# Antibody variants against the RNA-binding protein KhpA

An isoleucine on a β-strand, flanked by an arginine and an aspartate, marks the site examined here on KhpA, an RNA-binding protein from Clostridia. The binder is an antibody Fv. All structures and effects on binding come from computational prediction, and none is measured.

Target sequence: MKELLKTVVKPLLHHPEELQIEESREGKKIKLEVKVDPDDMGRIIGKGGKRANAIRSVMKAKGTIDGVRIIVDIVE

Starting design: VH: EVQLVQSGAEVKKPGESLKISCKGSGYTFTNYWMGWVRQMPGKGLEWMGIISPHDSDTRYSPSFQGQVTISADKSITTAYLQWSSLKASDTAMYYCARGLQIDSPSAFGLWGQGTLVTVSS VL: DIVMTQTPLSSPVTLGQPASISCRSSQSLVGPFGDNYLSWLQQRPGQPPRLLIYEASFRASGVPDRFSGSGAGTDFTLKISRVEAEDVGVYYCMQSHQLPFTFGGGTKVEIK

Backbone model:
Amino acid sequence: MKELLKTVVKPLLHHPEELQIEESREGKKIKLEVKVDPDDMGRIIGKGGKRANAIRSVMKAKGTIDGVRIIVDIVE
Amino acid sequence: EVQLVQSGAEVKKPGESLKISCKGSGYTFTNYWMGWVRQMPGKGLEWMGIISPHDSDTRYSPSFQGQVTISADKSITTAYLQWSSLKASDTAMYYCARGLQIDSPSAFGLWGQGTLVTVSS
Amino acid sequence: DIVMTQTPLSSPVTLGQPASISCRSSQSLVGPFGDNYLSWLQQRPGQPPRLLIYEASFRASGVPDRFSGSGAGTDFTLKISRVEAEDVGVYYCMQSHQLPFTFGGGTKVEIK
Repeated sequence: MKELLKTVVKPLLHHPEELQIEESREGKKIKLEVKVDPDDMGRIIGKGGKRANAIRSVMKAKGTIDGVRIIVDIVE
Repeated sequence: EVQLVQSGAEVKKPGESLKISCKGSGYTFTNYWMGWVRQMPGKGLEWMGIISPHDSDTRYSPSFQGQVTISADKSITTAYLQWSSLKASDTAMYYCARGLQIDSPSAFGLWGQGTLVTVSS
Repeated sequence: DIVMTQTPLSSPVTLGQPASISCRSSQSLVGPFGDNYLSWLQQRPGQPPRLLIYEASFRASGVPDRFSGSGAGTDFTLKISRVEAEDVGVYYCMQSHQLPFTFGGGTKVEIK
């Protein structure tokens, strides 16, 4: 899960070296917490929040395929 | 620390105007939706509306559309709830609440302490 | 508008015993990927609401694991595995599937 999220997010970043993803699991529930450099937050959100929602949707779709529930928490 | 600090309690008369505030600190104000919730004395919670401070996209509950104005000033990281003419039925506790996740209004993870508004003659 | 119905209205519970709160929605809260747009809030006496559970089953940060959420579609449950004195208060469900967002009427949990 982490590696797919990195693949989706890294191309959007000016500072990909500052990307941090922490994964936690409780049974079939997975939480991914994402932190980026503050200068990159606008690129992650996108116009009207559309890019952040697309990232969440890609990960939720992967979770459905793998039989797990995924939440992507994009945090500061 | 991440917090929402609301303006102090208000005692008003019917017909007066009022603007109460909610100052967000410890986070990037424009990254999160901000909502307003009413709780009448002894009653449950009522969603009034939300605003995205990033672009001022504002959505109201039909019950409150035209009754209040929701706004934000991102330069001072403050959201507002405003009445042009208060009624006695506006007597309630008012909470601001911030979205849990960036740019998502689907859950409210951070709440202000509340502002009690009392409207009586 | 989506109507949210909570039962029971009041839940007196002996310390250390479980509590269970039901929330039913008038329309499905399920999103396109099977996620459910339902939150549970706790309001202790004299305090603002606090988020416990989001997306039906995920615990918010700092919420003890004795709180759990379950359910899907139109039927949802909040469980407290062993009620403690600090759990006294009113619990609300909230849907965020469509505007306007709506709350259940609340369930008062109290120690008997």

The prefixes H: and L: denote the binder's heavy and light chains, and target residues have no prefix. Numbering is sequential along each chain. Each trial edits the reference, meaning the best design so far, and is compared with it.

## Trial 1: H:T28S

H:T28, in CDR-H1, hydrogen-bonds to E76 through both backbone and side chain. H:T28S is predicted to give binding equivalent to the reference. Serine keeps both bonds, suggesting that threonine's methyl group is dispensable. The edit is not retained.

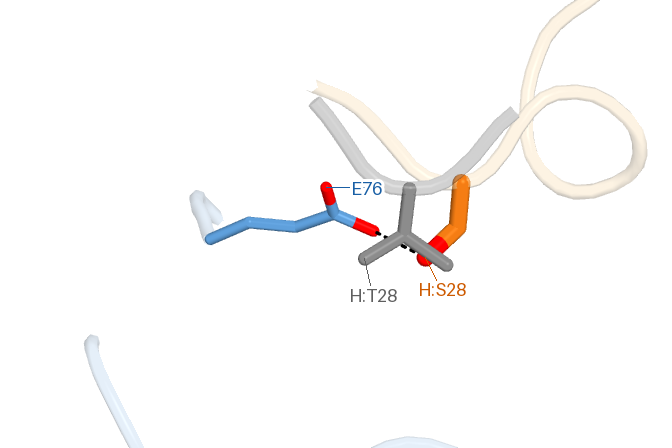
H:T28S beside E76, with the old side chain gray, the new one orange and target residues blue. These views use one predicted model apiece and draw its polar contacts as dashes; only those that persist from model to model count as bonds in the text.

## Trial 2: H:Y32F + L:F58G

H:Y32, in CDR-H1, grazes E76, while L:F58, in CDR-L2, rests against K29, R69 and I71. The computed effect of the pair is a probable impairment, and both edits are dropped. The variant cannot be placed reliably on the target. Lost aromatic packing is a plausible cause, but this trial does not separate the edits.

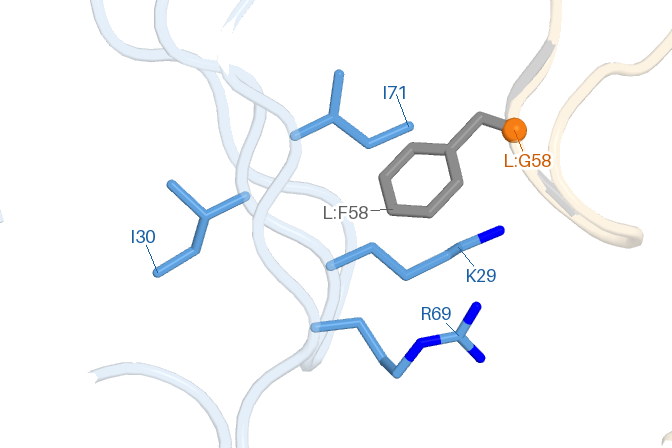
L:F58G near K29, I30, R69 and I71, with the variant superimposed on the reference pose.

## Trial 3: H:Q101F + L:Y37E

H:Q101, in CDR-H3, lies against D73 and hydrogen-bonds to it, and L:Y37, in CDR-L1, just reaches K60. With both edits in place, the modelled binder appears to match the reference, which stands. H:F101 contacts I71 and D73, L:E37 has no consistent partner, and L:Y54 and L:R59 lose their bonds to K31. New packing may offset the polar losses.

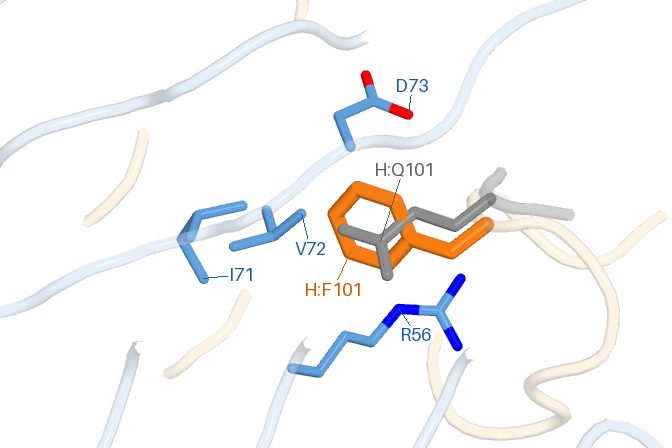
H:Q101F with R56, I71, V72 and D73.

## Trial 4: L:R59H

L:R59, in CDR-L2, forms a salt bridge with E26 and a backbone hydrogen bond to K31. In the L:R59H variant, predicted recognition of the target is intact. Histidine keeps only the backbone bond, so the salt bridge probably contributes little. The reference is unchanged.

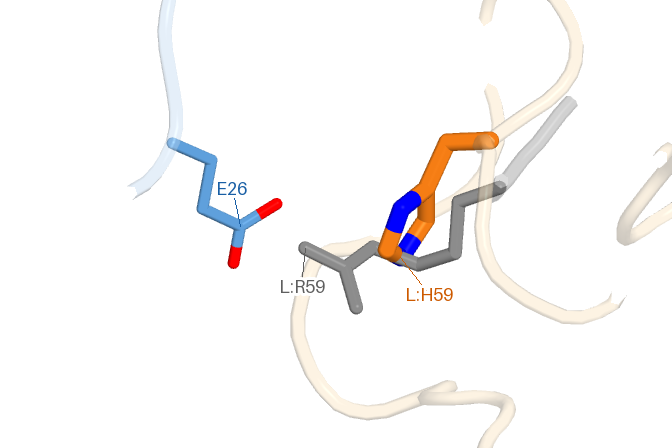
L:R59H beside E26.

## Trial 5: L:E55I

L:E55, in CDR-L2, makes a salt bridge with K60, a backbone hydrogen bond to R69 and a packing contact with I71. L:E55I is computed to be neutral for binding and is set aside. Isoleucine keeps only the I71 contact. Elsewhere, L:Y54 gains packing with D73 and L:F33 leaves A61. Nonpolar contact may compensate for the lost charge pair.

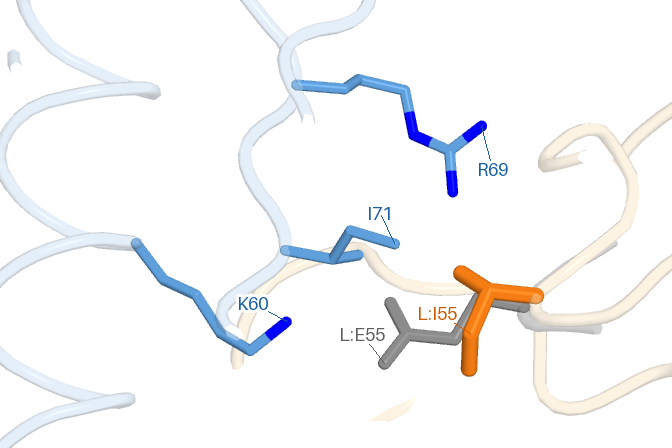
L:E55I with K60, R69 and I71.

## Trial 6: L:N36T

L:N36, in CDR-L1, makes only glancing contact with R69. With L:N36T in place, expected binding is about the same, and the reference stands. Threonine is equally peripheral, which may explain the tolerance, although L:F33 loses its packing against K60.

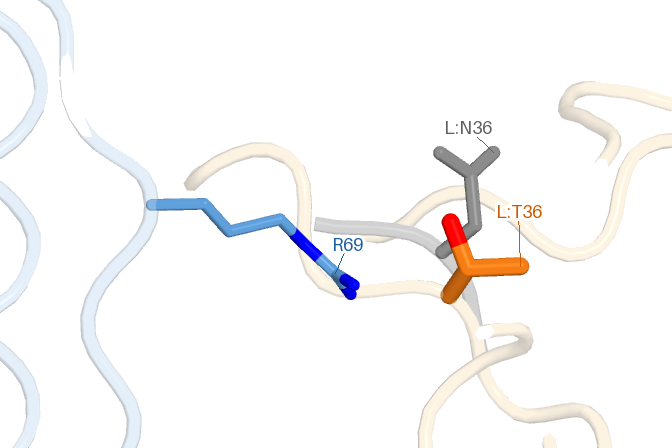
L:N36T beside R69.

## Trial 7: H:T28R

H:T28 engages E76 through its hydroxyl and its backbone. H:T28R produces equivalent predicted binding and is not kept. Arginine retains the backbone bond but forms no salt bridge. Together with the serine result, this suggests that the side chain matters little here.

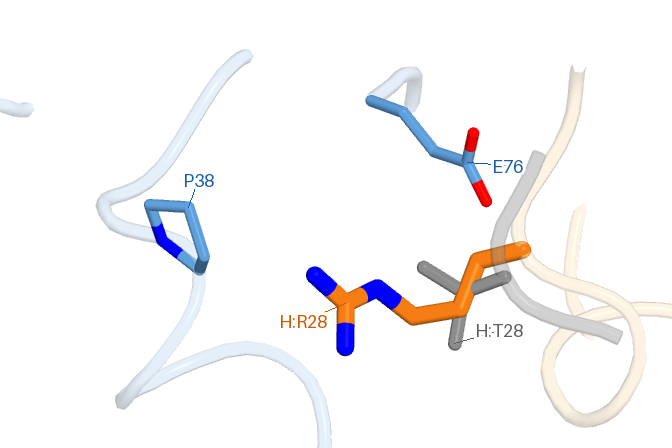
H:T28R with P38 and E76.

## Trial 8: L:F58G

The ring of L:F58 lies across K29, R69 and I71. On its own, L:F58G is modelled as a probable impairment and is rejected. Again no reliable pose emerges, so this edit suffices for a loss without H:Y32F. The ring likely shields I71 and the aliphatic stems of the basic residues, and glycine may also loosen the loop.

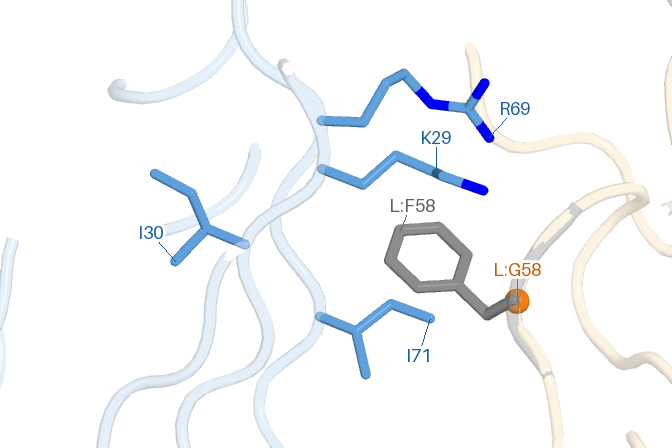
L:F58G overlaid on the reference pose, with K29, I30, R69 and I71.

## Trial 9: L:E55Y

L:E55 links CDR-L2 to K60, R69 and I71. With L:E55Y in place, the binder is predicted to match the reference, so glutamate stays. Like isoleucine, tyrosine keeps just the packing with I71, suggesting that the charge is optional. Elsewhere, L:R59 approaches the like-charged K29 and H:N31 loses contact with I45.

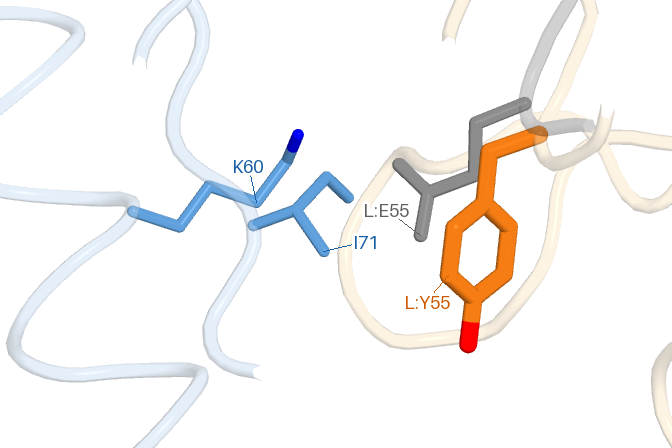
L:E55Y with K60 and I71.

## Trial 10: L:F33Q

L:F33, in CDR-L1, sits against a target helix at S57, K60 and A61. In the L:F33Q variant, computed recognition is preserved, and the reference stands. Glutamine contacts S57 and hydrogen-bonds to it, and L:Y54 gains packing with D73. Meanwhile H:N31 loses I45 and H:I102 loses its bond to R56. This largely polar patch seems to accept an amide as readily as a ring.

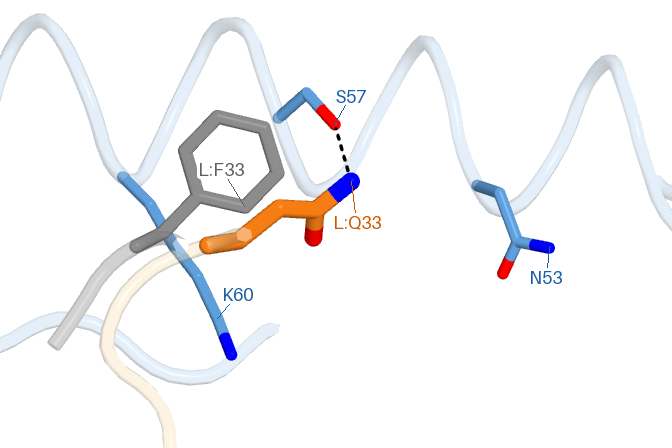
L:F33Q with N53, S57 and K60, the old binder superimposed on the new pose.

## Trial 11: H:N31Y

H:N31, in CDR-H1, touches I45 and hydrogen-bonds to E76. H:N31Y is a predicted improvement for binding and becomes part of the reference. Tyrosine gives up the hydrogen bond but spreads over M41, I45 and E76, while L:R59 loses its backbone bond to K31. The larger ring probably covers the hydrophobic M41 and I45 surface better than a small amide does.

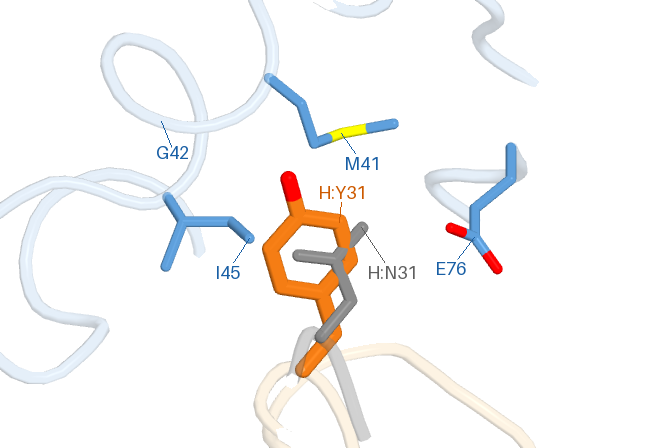
H:N31Y with M41, G42, I45 and E76.

## Trial 12: L:F33N

In the new reference, L:F33 contacts S57, K60 and A61 and makes a backbone hydrogen bond to T64. With L:F33N in place, modelled binding is about the same, and the reference is unchanged. Asparagine loses A61, keeps the other contacts and adds a hydrogen bond to S57, apparently an even exchange, as with glutamine.

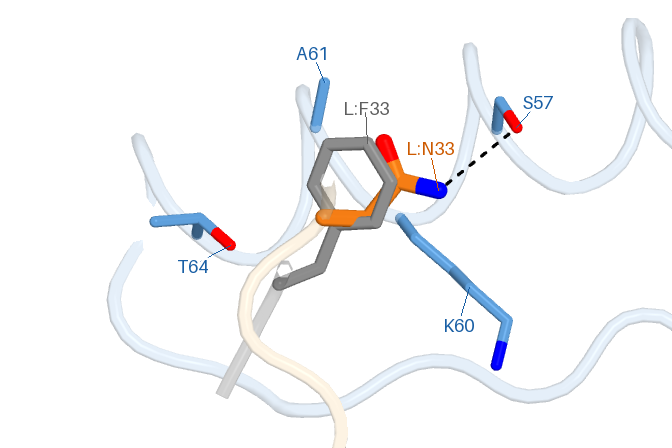
L:F33N with S57, K60, A61 and T64.

## Trial 13: H:D103G

H:D103, in CDR-H3, now only skims G48, G49, N53 and R56. H:D103G produces tighter predicted binding and is carried forward. Glycine forms a backbone hydrogen bond to N53. Removing a carboxylate that lacks a firm partner may lower the cost of shedding water and let the main chain settle against the helix.

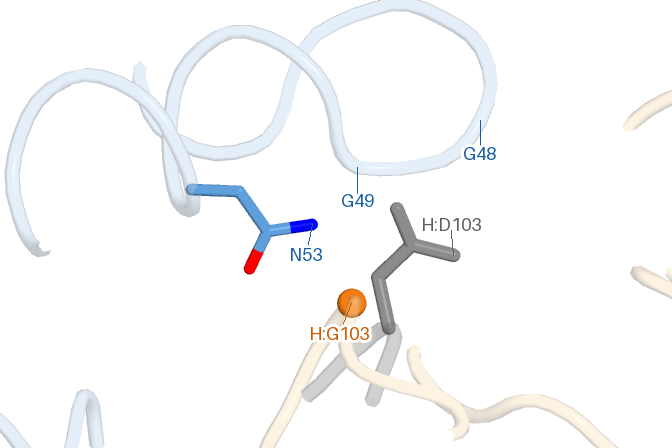
H:D103G with G48, G49 and N53.

## Trial 14: H:I102L

H:I102, in CDR-H3, nestles among I45, I74 and V75, with a backbone hydrogen bond to R56. The computed effect of H:I102L is a probable impairment, so isoleucine stays. Leucine keeps the bond and the contacts with I45 and I74 but misses V75. Because the residues are isomers, shape likely matters here as well as hydrophobicity.

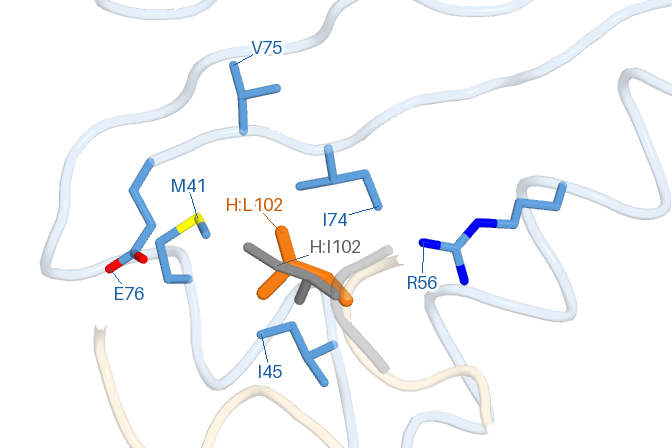
H:I102L with M41, I45, R56, I74, V75 and E76.

## Trial 15: H:I102G

H:I102G removes the side chain that meets I45, I74 and V75. The binder is expected to underperform the reference, and the edit is discarded. Only the backbone bond to R56 survives, which supports the view that this position depends on well-fitted nonpolar packing.

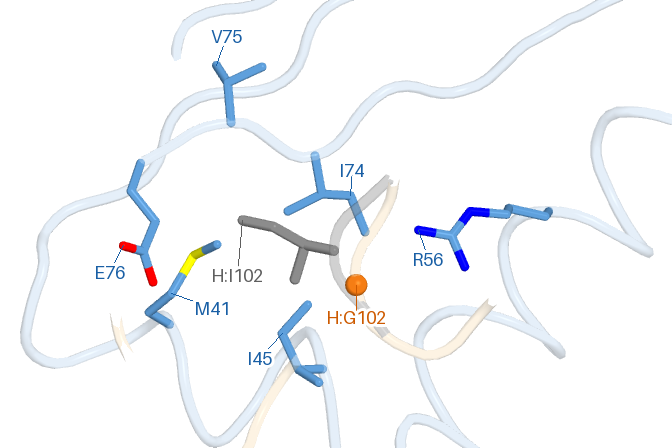
H:I102G with M41, I45, R56, I74, V75 and E76.

## Trial 16: H:H54A + L:F33N

H:H54, in CDR-H2, has no persistent target contact, while L:F33 meets S57, K60, A61 and T64. With both edits in place, predicted binding is stronger, and the pair is adopted. H:A54 also lacks a stable contact, L:N33 repeats its interactions from trial 12, and L:D35 gains a salt bridge with R69. L:F33N alone is neutral on an earlier reference, so the gain may involve H:H54A or the combined context. The contacts do not settle which.

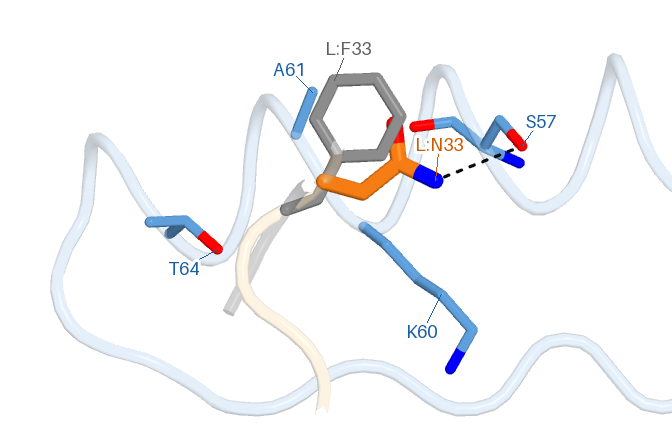
L:F33N with S57, K60, A61 and T64.

## The best design

The best design carries H:N31Y + H:H54A + H:D103G + L:F33N. Its predicted binding is far better than that of the starting design, and its interface is modelled with confidence.

Final design: VH: EVQLVQSGAEVKKPGESLKISCKGSGYTFTYYWMGWVRQMPGKGLEWMGIISPADSDTRYSPSFQGQVTISADKSITTAYLQWSSLKASDTAMYYCARGLQIGSPSAFGLWGQGTLVTVSS VL: DIVMTQTPLSSPVTLGQPASISCRSSQSLVGPNGDNYLSWLQQRPGQPPRLLIYEASFRASGVPDRFSGSGAGTDFTLKISRVEAEDVGVYYCMQSHQLPFTFGGGTKVEIK

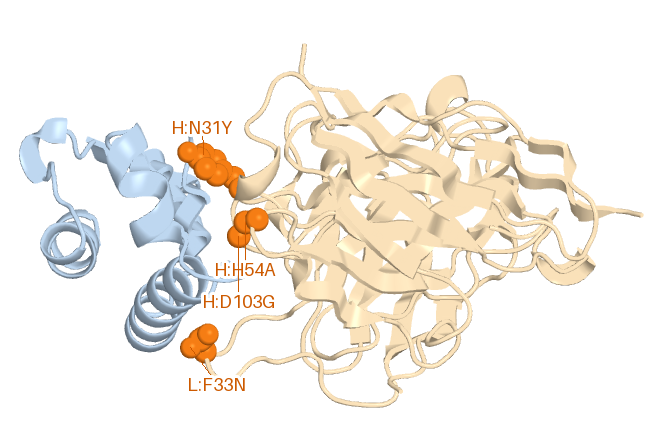
The final complex, with the target pale blue, the binder pale orange and side chains that differ from the start as orange spheres.

## What KhpA wants from a binder

The predictions favor nonpolar coverage by both chains. On the heavy chain, tyrosine at H:31 covers M41 and I45, and isoleucine at H:102 fits against I45 and I74. On the light chain, phenylalanine at L:58 covers I71, K29 and R69. Glycine is preferred to aspartate at H:103, where the backbone bonds to N53. Alanine at H:54 and asparagine at L:33 are favored as a pair.

Acidic side chains at L:35 and L:55 meet K60 in the final model, although L:55 also accepts isoleucine or tyrosine. Positions H:28, L:36 and L:59 tolerate the substitutions tried, and losing an individual polar contact often has little computed cost. The predictions argue against stripping the ring from L:58 and against removing or reshaping the side chain at H:102, even by a change as conservative as leucine.